Mutating a minibinder against a Planctomycetia protein

The target is the S-adenosyl-L-methionine hydroxide adenosyltransferase C-terminal domain-containing protein from Planctomycetia.

Target sequence: MPGKIEGTIVAFSSDGNLVSDIPNSSLAGAPRGENVLIACDEHETIGLFEPGHGQPDMTLLALLGESGFLELTIVSDSAKIMLGVSRGTPIVVKW

Starting binder sequence: MNEYAVKQVIFLRNRLKQFPGKREEVVERYRDQFFRVSKKHADISDAEIKRIVEEVIAVALAQ

Structure prediction before any mutation:
């Protein structure tokens, strides 16, 4: 069943991740794998990942963060710096 | 190419791998992102930003 959840970037983690106000629990019905699109500004990524994902350095990914909220991260770098996204920016999850 | 530019090439190559069916779209969005971010963080000219981003794109597409 297709779905859509909208939220907002509300904070930056100590690692530079973009932390949203979308609770990880609200994404429980979303598929795992390549059927989920996450968009924030002009940035898109596919898939929902958990800590321990093993993805390559410099990969933009959507993380079901230890904060309890969906985050955007760049592996081994700062998403805040690399993407230049401000607090208040919309984020959309679609499947 | 300096360390910053190398990271940008790696980032863009990873984006291209994730969206193999829309390479032109990926490059266009990356160019817009690079411009927006560069104007926030550096007192450099639009021409300089364009030169750097086009070099990154060219290197990323070469492999």
């Amino acid at each position: 069943m297709p779905g859509k959840i909208e939220g907002t970037i509300v904070a930056f983690s100590s690692d530079g991740n973009l932390v949203s106000d979308i609770p990880n629990s609200s994404l429980a019905g979303a598929p795992r794998g390549e059927n989920v699109l996450i968009a924030c500004d002009e940035h898109e990524t596919i898939g929902l990942f958990e800590p321990g994902h093993g993805q390559p350095d410099m990969t933009l990914l959507a993380l079901l963060g230890e904060s309890g909220f969906l985050e955007l991260t760049i592996v081994s770098d700062s998403a805040k710096i690399m993407l230049g996204v401000s607090r208040g920016t919309p984020i959309v999850v679609k499947w | 190419m300096n360390e910053y530019a190398v990271k940008q090439v790696i980032f863009l190559r990873n984006r291209l791998k994730q969206f193999p069916g829309k390479r032109e779209e990926v490059v266009e969005r990356y160019r817009d992102q690079f411009f927006r971010v560069s104007k926030k963080h550096a007192d450099i000219s639009d021409a300089e930003i364009k030169r750097i981003v086009e070099e990154v794109i060219a290197v990323a597409l070469a492999q």

All structures and binding effects described here are predicted by computation rather than measured at the bench.

The first variant applies Phe11Tyr/Arg29Pro to the starting binder, our initial baseline. Phe11, in the binder's first helix, rests against target Met58, Ile74 and Met82; Arg29, in its second, touches target Glu42 and forms a salt bridge with Glu44. Predicted target engagement falls far below the baseline, so both mutations are discarded. No reliable bound arrangement emerges. Proline lacks the backbone NH that a helix needs, making it a plausible cause.

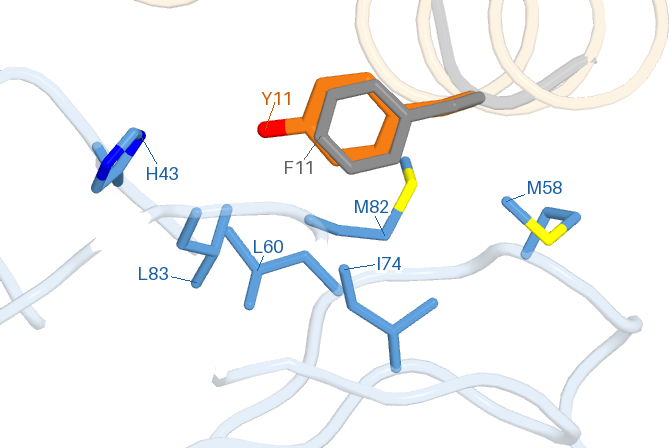
Phe11Tyr overlaid on the baseline pose near target Met58, Ile74 and Met82, with the old side chain gray, the new one orange and target residues blue. These views use one predicted model apiece and draw its polar contacts as dashes; the description keeps to bonds found in a majority of the models.

Ile10Thr/Arg29Thr replaces the same arginine, along with a first-helix isoleucine that leans on target Met58. The pair greatly strengthens predicted binding and becomes the baseline. The threonines keep the contacts with target Met58 and Glu42, but the bridge to Glu44 goes, and binder Val37 loses its packing against target Leu83. These contacts do not explain the gain.

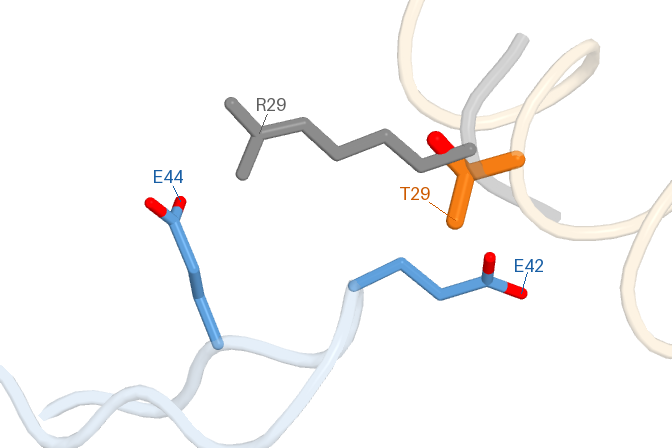
Arg29Thr beside target Glu42 and Glu44.

In Lys7Met/Thr29His, the outgoing first-helix lysine lies along target Met58 and pairs with Asp77, while the threonine touches target Glu42. Carrying these mutations, the binder is severely impaired in predicted binding, and the baseline stands. Its placement becomes uncertain. Losing the charge pair may matter, as may fitting a bulky ring at position 29.

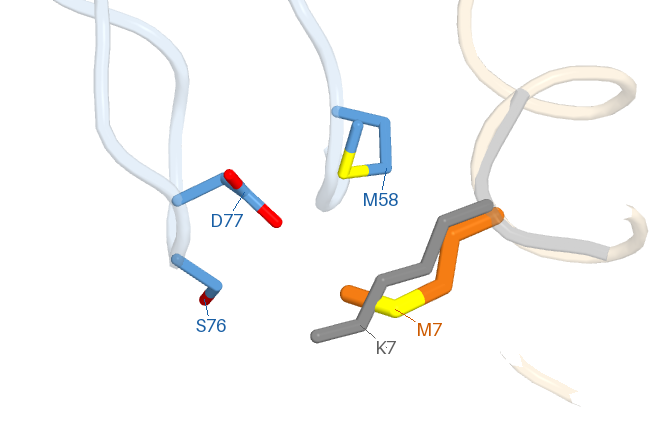
Lys7Met overlaid on the baseline pose near target Met58, Ser76 and Asp77.

Asn14His/Gln18Met alters two first-helix amides. Binder Asn14 hydrogen-bonds to target Thr59 and the backbone of Asp57 and Met58; binder Gln18 both touches and hydrogen-bonds to target Thr45 and Ile46. I'd call this pair a heavy loser for predicted binding, and it is dropped. The model cannot place it with confidence. Methionine cannot reproduce glutamine's hydrogen bonds, though either mutation could be responsible.

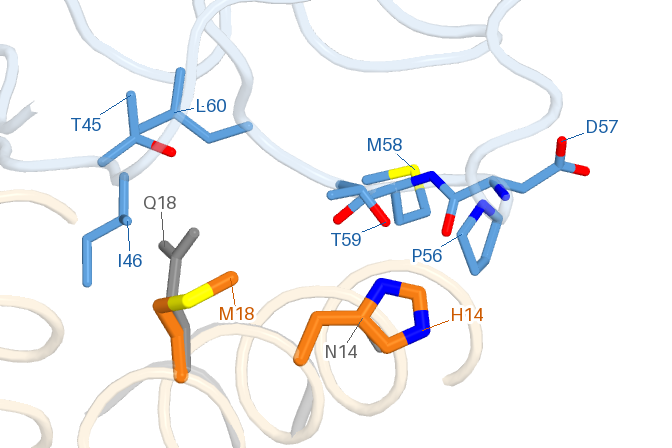
Asn14His/Gln18Met overlaid on the baseline pose near target Thr45, Ile46, Asp57, Met58 and Thr59.

Arg15Tyr replaces a first-helix residue that hydrogen-bonds to the backbone of target Glu44 and touches Leu60. In this model, it appears to leave the binder far worse at binding, so arginine stays. No dependable complex is found. A rigid ring probably cannot reach that backbone as a flexible side chain does.

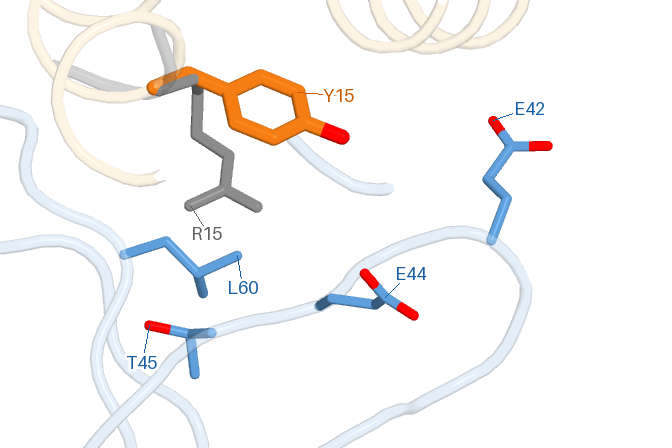
Arg15Tyr overlaid on the baseline pose near target Glu44, Thr45 and Leu60.

Lys7Phe/Asn14His/Arg15Lys/Arg36Tyr revisits the binder's links to target Asp77, Thr59 and Glu44, and also replaces second-helix Arg36, which pairs with target Glu42. The computed effect is sharply reduced engagement, and nothing is kept. The bound position is unresolved. Removing salt bridges from both helices could be costly, but no single mutation can be blamed.

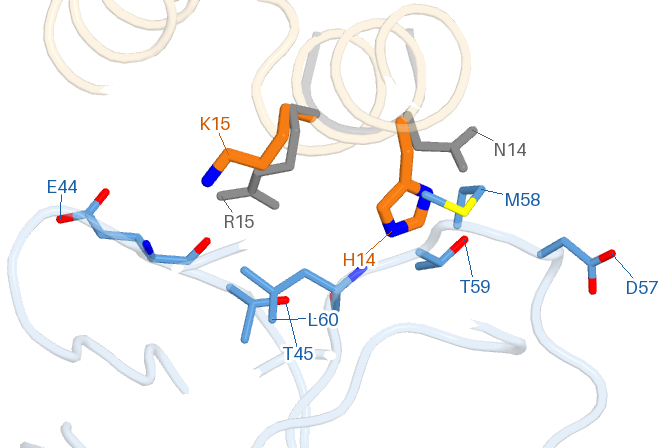
Asn14His/Arg15Lys overlaid on the baseline pose near target Glu44, Asp57, Thr59 and Leu60.

Phe11Tyr now comes alone, at the ring lying against target Met58, Ile74 and Met82. It strengthens predicted binding and joins the baseline. Tyrosine keeps the same hydrophobic neighbors, so the contacts do not reveal what its hydroxyl adds. The result points toward proline as the problem in the first variant, although the background has since changed.

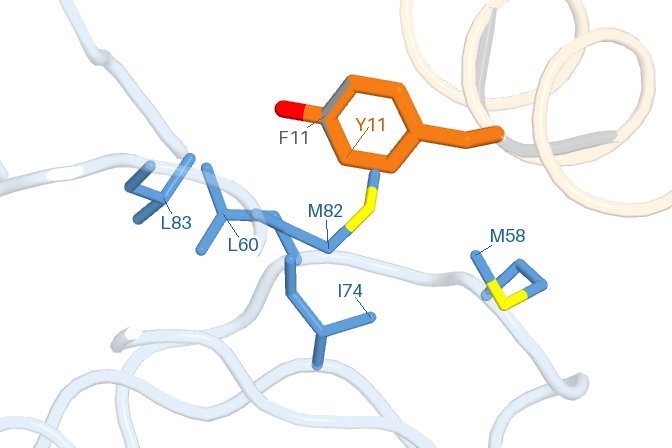
Phe11Tyr among target Met58, Leu60, Ile74, Met82 and Leu83.

Val6Gln/Arg15Gln/Asp32Arg/Gln33Thr spans both helices. Binder Val6 and Asp32 have no stable target partners, Arg15 reaches target Glu44 and Leu60, and Gln33 touches target His43 and bonds to the Met82 backbone. With this set, the binder is improved in predicted binding, and all four mutations are carried forward. Gln15 keeps the backbone bond while leaving target Leu60, and Thr33 sits against target His43 and Leu83. Binder Arg32 and Arg36 gain salt bridges to target Glu42 and Asp41, respectively. Turning a negative charge positive beside this acidic loop plausibly helps, though that mutation is not isolated.

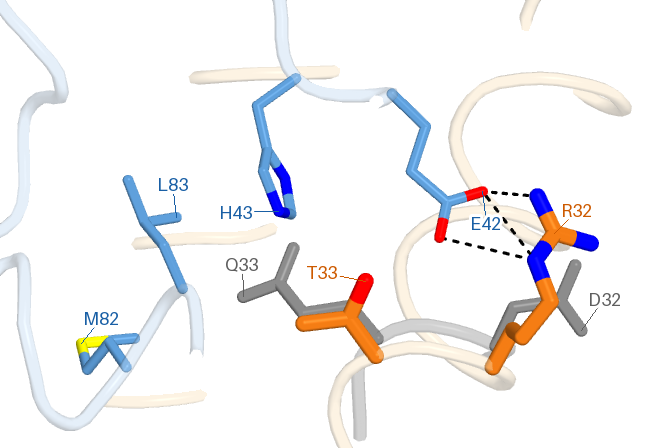
Asp32Arg/Gln33Thr beside target Glu42, His43, Met82 and Leu83.

Phe19Tyr adds a hydroxyl to a binder loop residue covering target strand residues Leu37, Glu44, Thr45 and Ile46. I'd call it a loser for predicted binding, so phenylalanine remains. Tyrosine bonds to the target backbone at Glu44 and Thr45 but stops packing against Leu37 and Thr45. Binder Gln15 and Gln18 also lose their bonds to target Glu44 and Thr45. The new hydrogen bonds apparently do not repay what they displace.

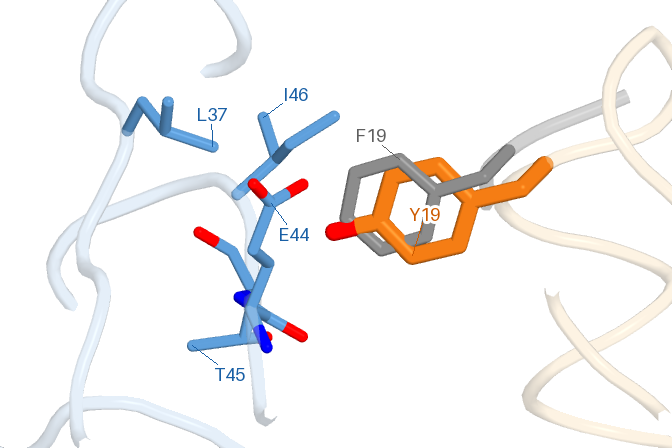
Phe19Tyr beside target Leu37, Glu44, Thr45 and Ile46.

Gln18Arg/Thr33Arg replaces the glutamine at target Thr45 and Ile46 and the threonine at target His43 and Leu83. In this model, the pair appears to leave the binder worse at binding, and it is set aside. Those contacts survive, and Arg18 adds a bond to the backbone of target Leu60, so the contacts leave the decline unexplained.

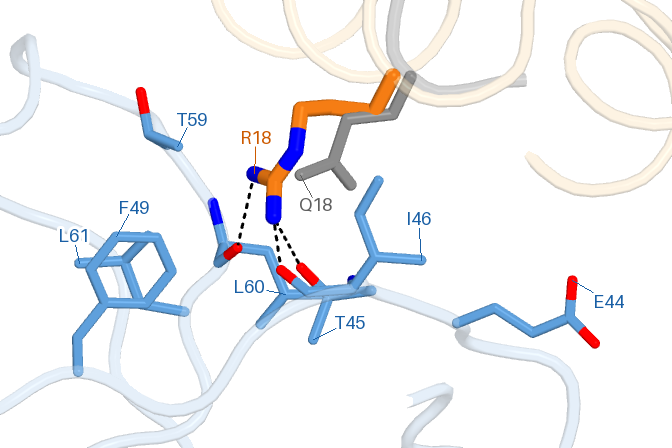
Gln18Arg near target Thr45, Ile46 and Leu60.

Tyr4Glu/Lys40Glu changes the binder's periphery: first-helix Tyr4 has no lasting target contact, and second-helix Lys40 only grazes target Gly84. Predicted engagement improves, making this the baseline. Neither glutamate holds the target steadily, and binder Arg36 loses its bridge to target Glu42. Any benefit may be indirect, perhaps through charge interactions within the binder.

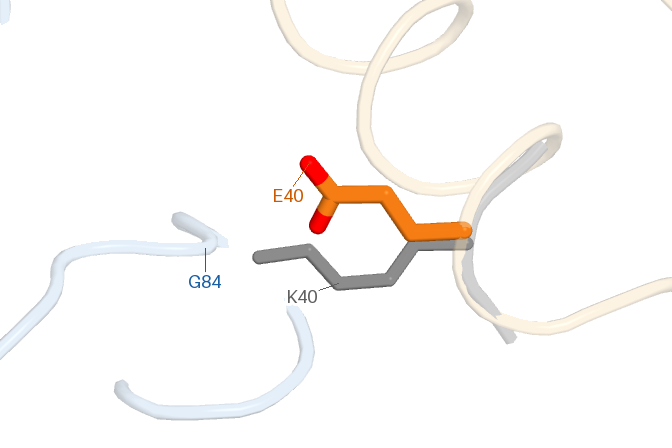
Lys40Glu near target Gly84.

Asn14Phe/Phe19Val replaces the amide bonded to target Asp57, Met58 and Thr59 and the loop ring covering the target strands. It weakens modelled binding and is not kept. Phe14 touches only target Pro56, and Val19 only Glu44. Binder Gln15 gains contact with target Leu60, but Gln18 stops packing against target Ile46 and Thr33 loses a hydrogen bond to target Glu42. Valine may simply be too small to cover the strands.

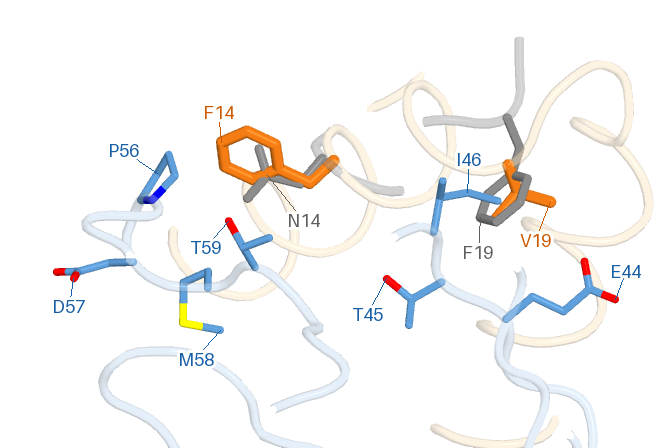
Asn14Phe/Phe19Val near target Glu44, Ile46, Pro56 and Thr59.

Lys7Arg/Lys22Leu/Thr33Arg/Val37Met replaces Lys7 and loop residue Lys22, paired with target Asp77 and Glu44 respectively. In the second helix, Thr33 meets target Glu42, His43 and Leu83, while Val37 brushes target Ile81 through Gly84. Carrying these mutations, the binder is greatly impaired in predicted binding, so the baseline holds. Arg7 keeps its bridge, and Arg33 and Met37 pack against target Met82, but Leu22 has no stable partner. Losing the Glu44 bridge may contribute, as may arginine at 33, which also appeared in an earlier losing variant.

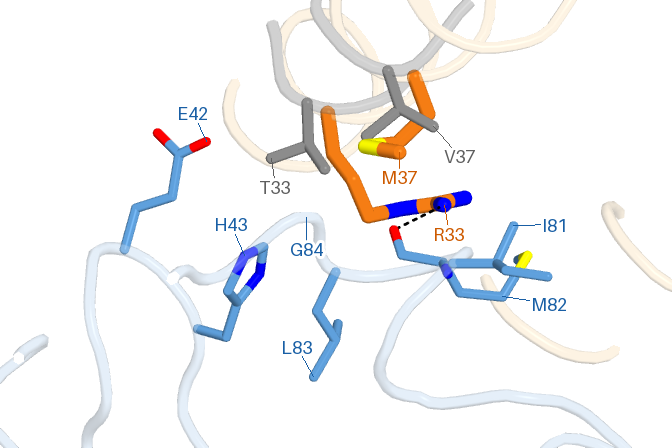
Thr33Arg/Val37Met beside target Glu42, His43 and Ile81 through Gly84.

Asn14Asp puts an acid in place of the amide bonded to target Thr59 and the neighboring backbone. I'd call it a loser for predicted binding by a wide margin, and asparagine stays. The model settles on no trustworthy arrangement. Aspartate has nearly the same shape, so its charge, close to target Asp57 and backbone carbonyls, is the likely difficulty.

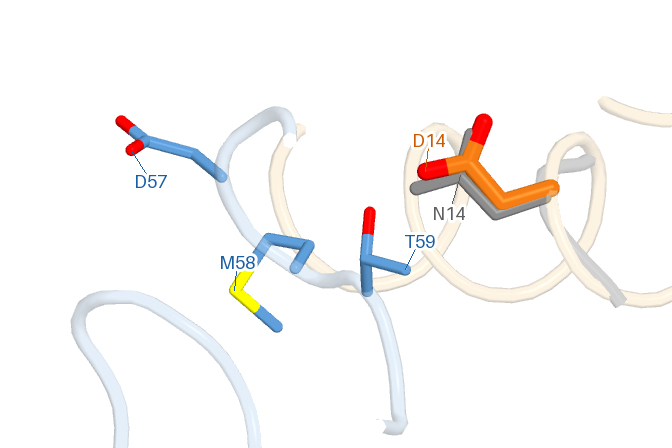
Asn14Asp overlaid on the baseline pose near target Asp57, Met58 and Thr59.

Asn14His, on its own, replaces that same hydrogen-bonding amide. In this model, it appears to leave the binder about as good at binding as before, and the baseline is unchanged. Histidine only skims target Pro56 through Thr59, suggesting that asparagine's bonds are dispensable here. This supports the charge explanation for aspartate and shifts suspicion toward the mutations that previously accompanied histidine.

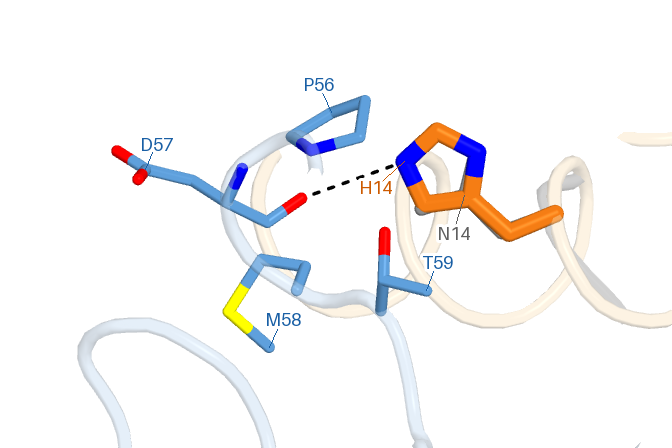
Asn14His beside target Pro56, Asp57, Met58 and Thr59.

Tyr11Ile/Gln15Lys/Arg32Lys/Thr33Leu changes the ring on the target's hydrophobic patch, the amide bonded to target Glu44, and the second-helix residues holding target Glu42. Computed engagement drops steeply, and the set is rejected. There is no credible complex to inspect. Reduced packing at 11 and the loss of threonine's hydroxyl at 33 are both possible causes.

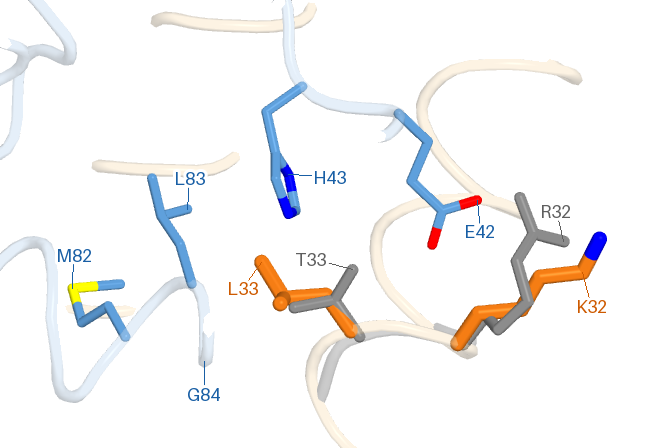
Arg32Lys/Thr33Leu overlaid on the baseline pose near target Glu42, His43 and Leu83.

Lys7Leu/Gln8His/Tyr11Leu/Phe19Ile replaces the lysine paired with target Asp77, a first-helix glutamine glancing off target Met82, and the rings on the hydrophobic patch and strands. It greatly weakens predicted binding and is discarded. His8 now rests against target Met82, but Leu11 no longer does; Leu7 keeps only target Met58, and Ile19 only Glu44. Smaller aliphatic side chains seem poor substitutes for the rings, though the missing salt bridge may also count.

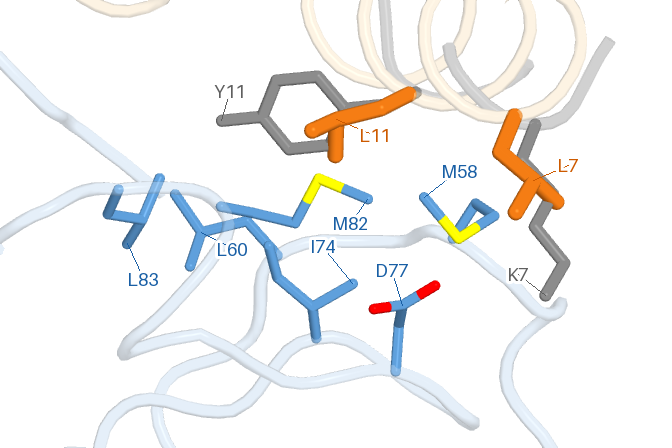
Lys7Leu/Tyr11Leu near target Met58, Ile74, Asp77 and Met82.

The best design overall carries Tyr4Glu/Val6Gln/Ile10Thr/Phe11Tyr/Arg15Gln/Arg29Thr/Asp32Arg/Gln33Thr/Lys40Glu. It is predicted to bind far better than the starting binder, with a confidently modelled interface.

Final sequence: MNEEAQKQVTYLRNQLKQFPGKREEVVETYRRTFFRVSKEHADISDAEIKRIVEEVIAVALAQ

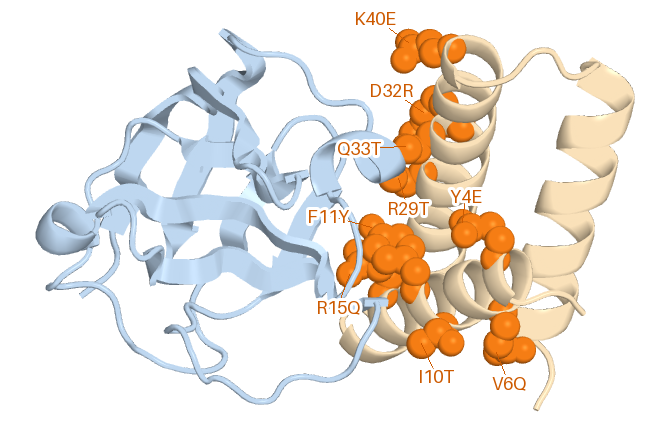
The final complex, with the target pale blue, the binder pale orange and side chains that differ from the start as orange spheres.

Against this target, the predictions favor aromatic anchors at binder positions 11 and 19: tyrosine against target Met58, Ile74 and Met82, and phenylalanine over target Leu37 and Glu44 through Ile46. Single mutations support both preferences. Between them, the predictions favor neutral polar side chains: asparagine at 14, with histidine tolerated, and glutamines at 15 and 18 that hydrogen-bond to the target strand.

Around this core, the favored design sets positive charges against acids, with binder Lys7, Lys22, Arg32 and Arg36 meeting target Asp77, Glu44, Glu42 and Asp41, respectively. Compact threonines occupy binder positions 10, 29 and 33. These choices rest on combined mutations and are individually less certain.

The predictions argue most directly against aspartate at binder position 14 and tyrosine at 15 or 19. More tentatively, they disfavor proline at 29, arginine at 33, and aliphatic replacements for either aromatic anchor.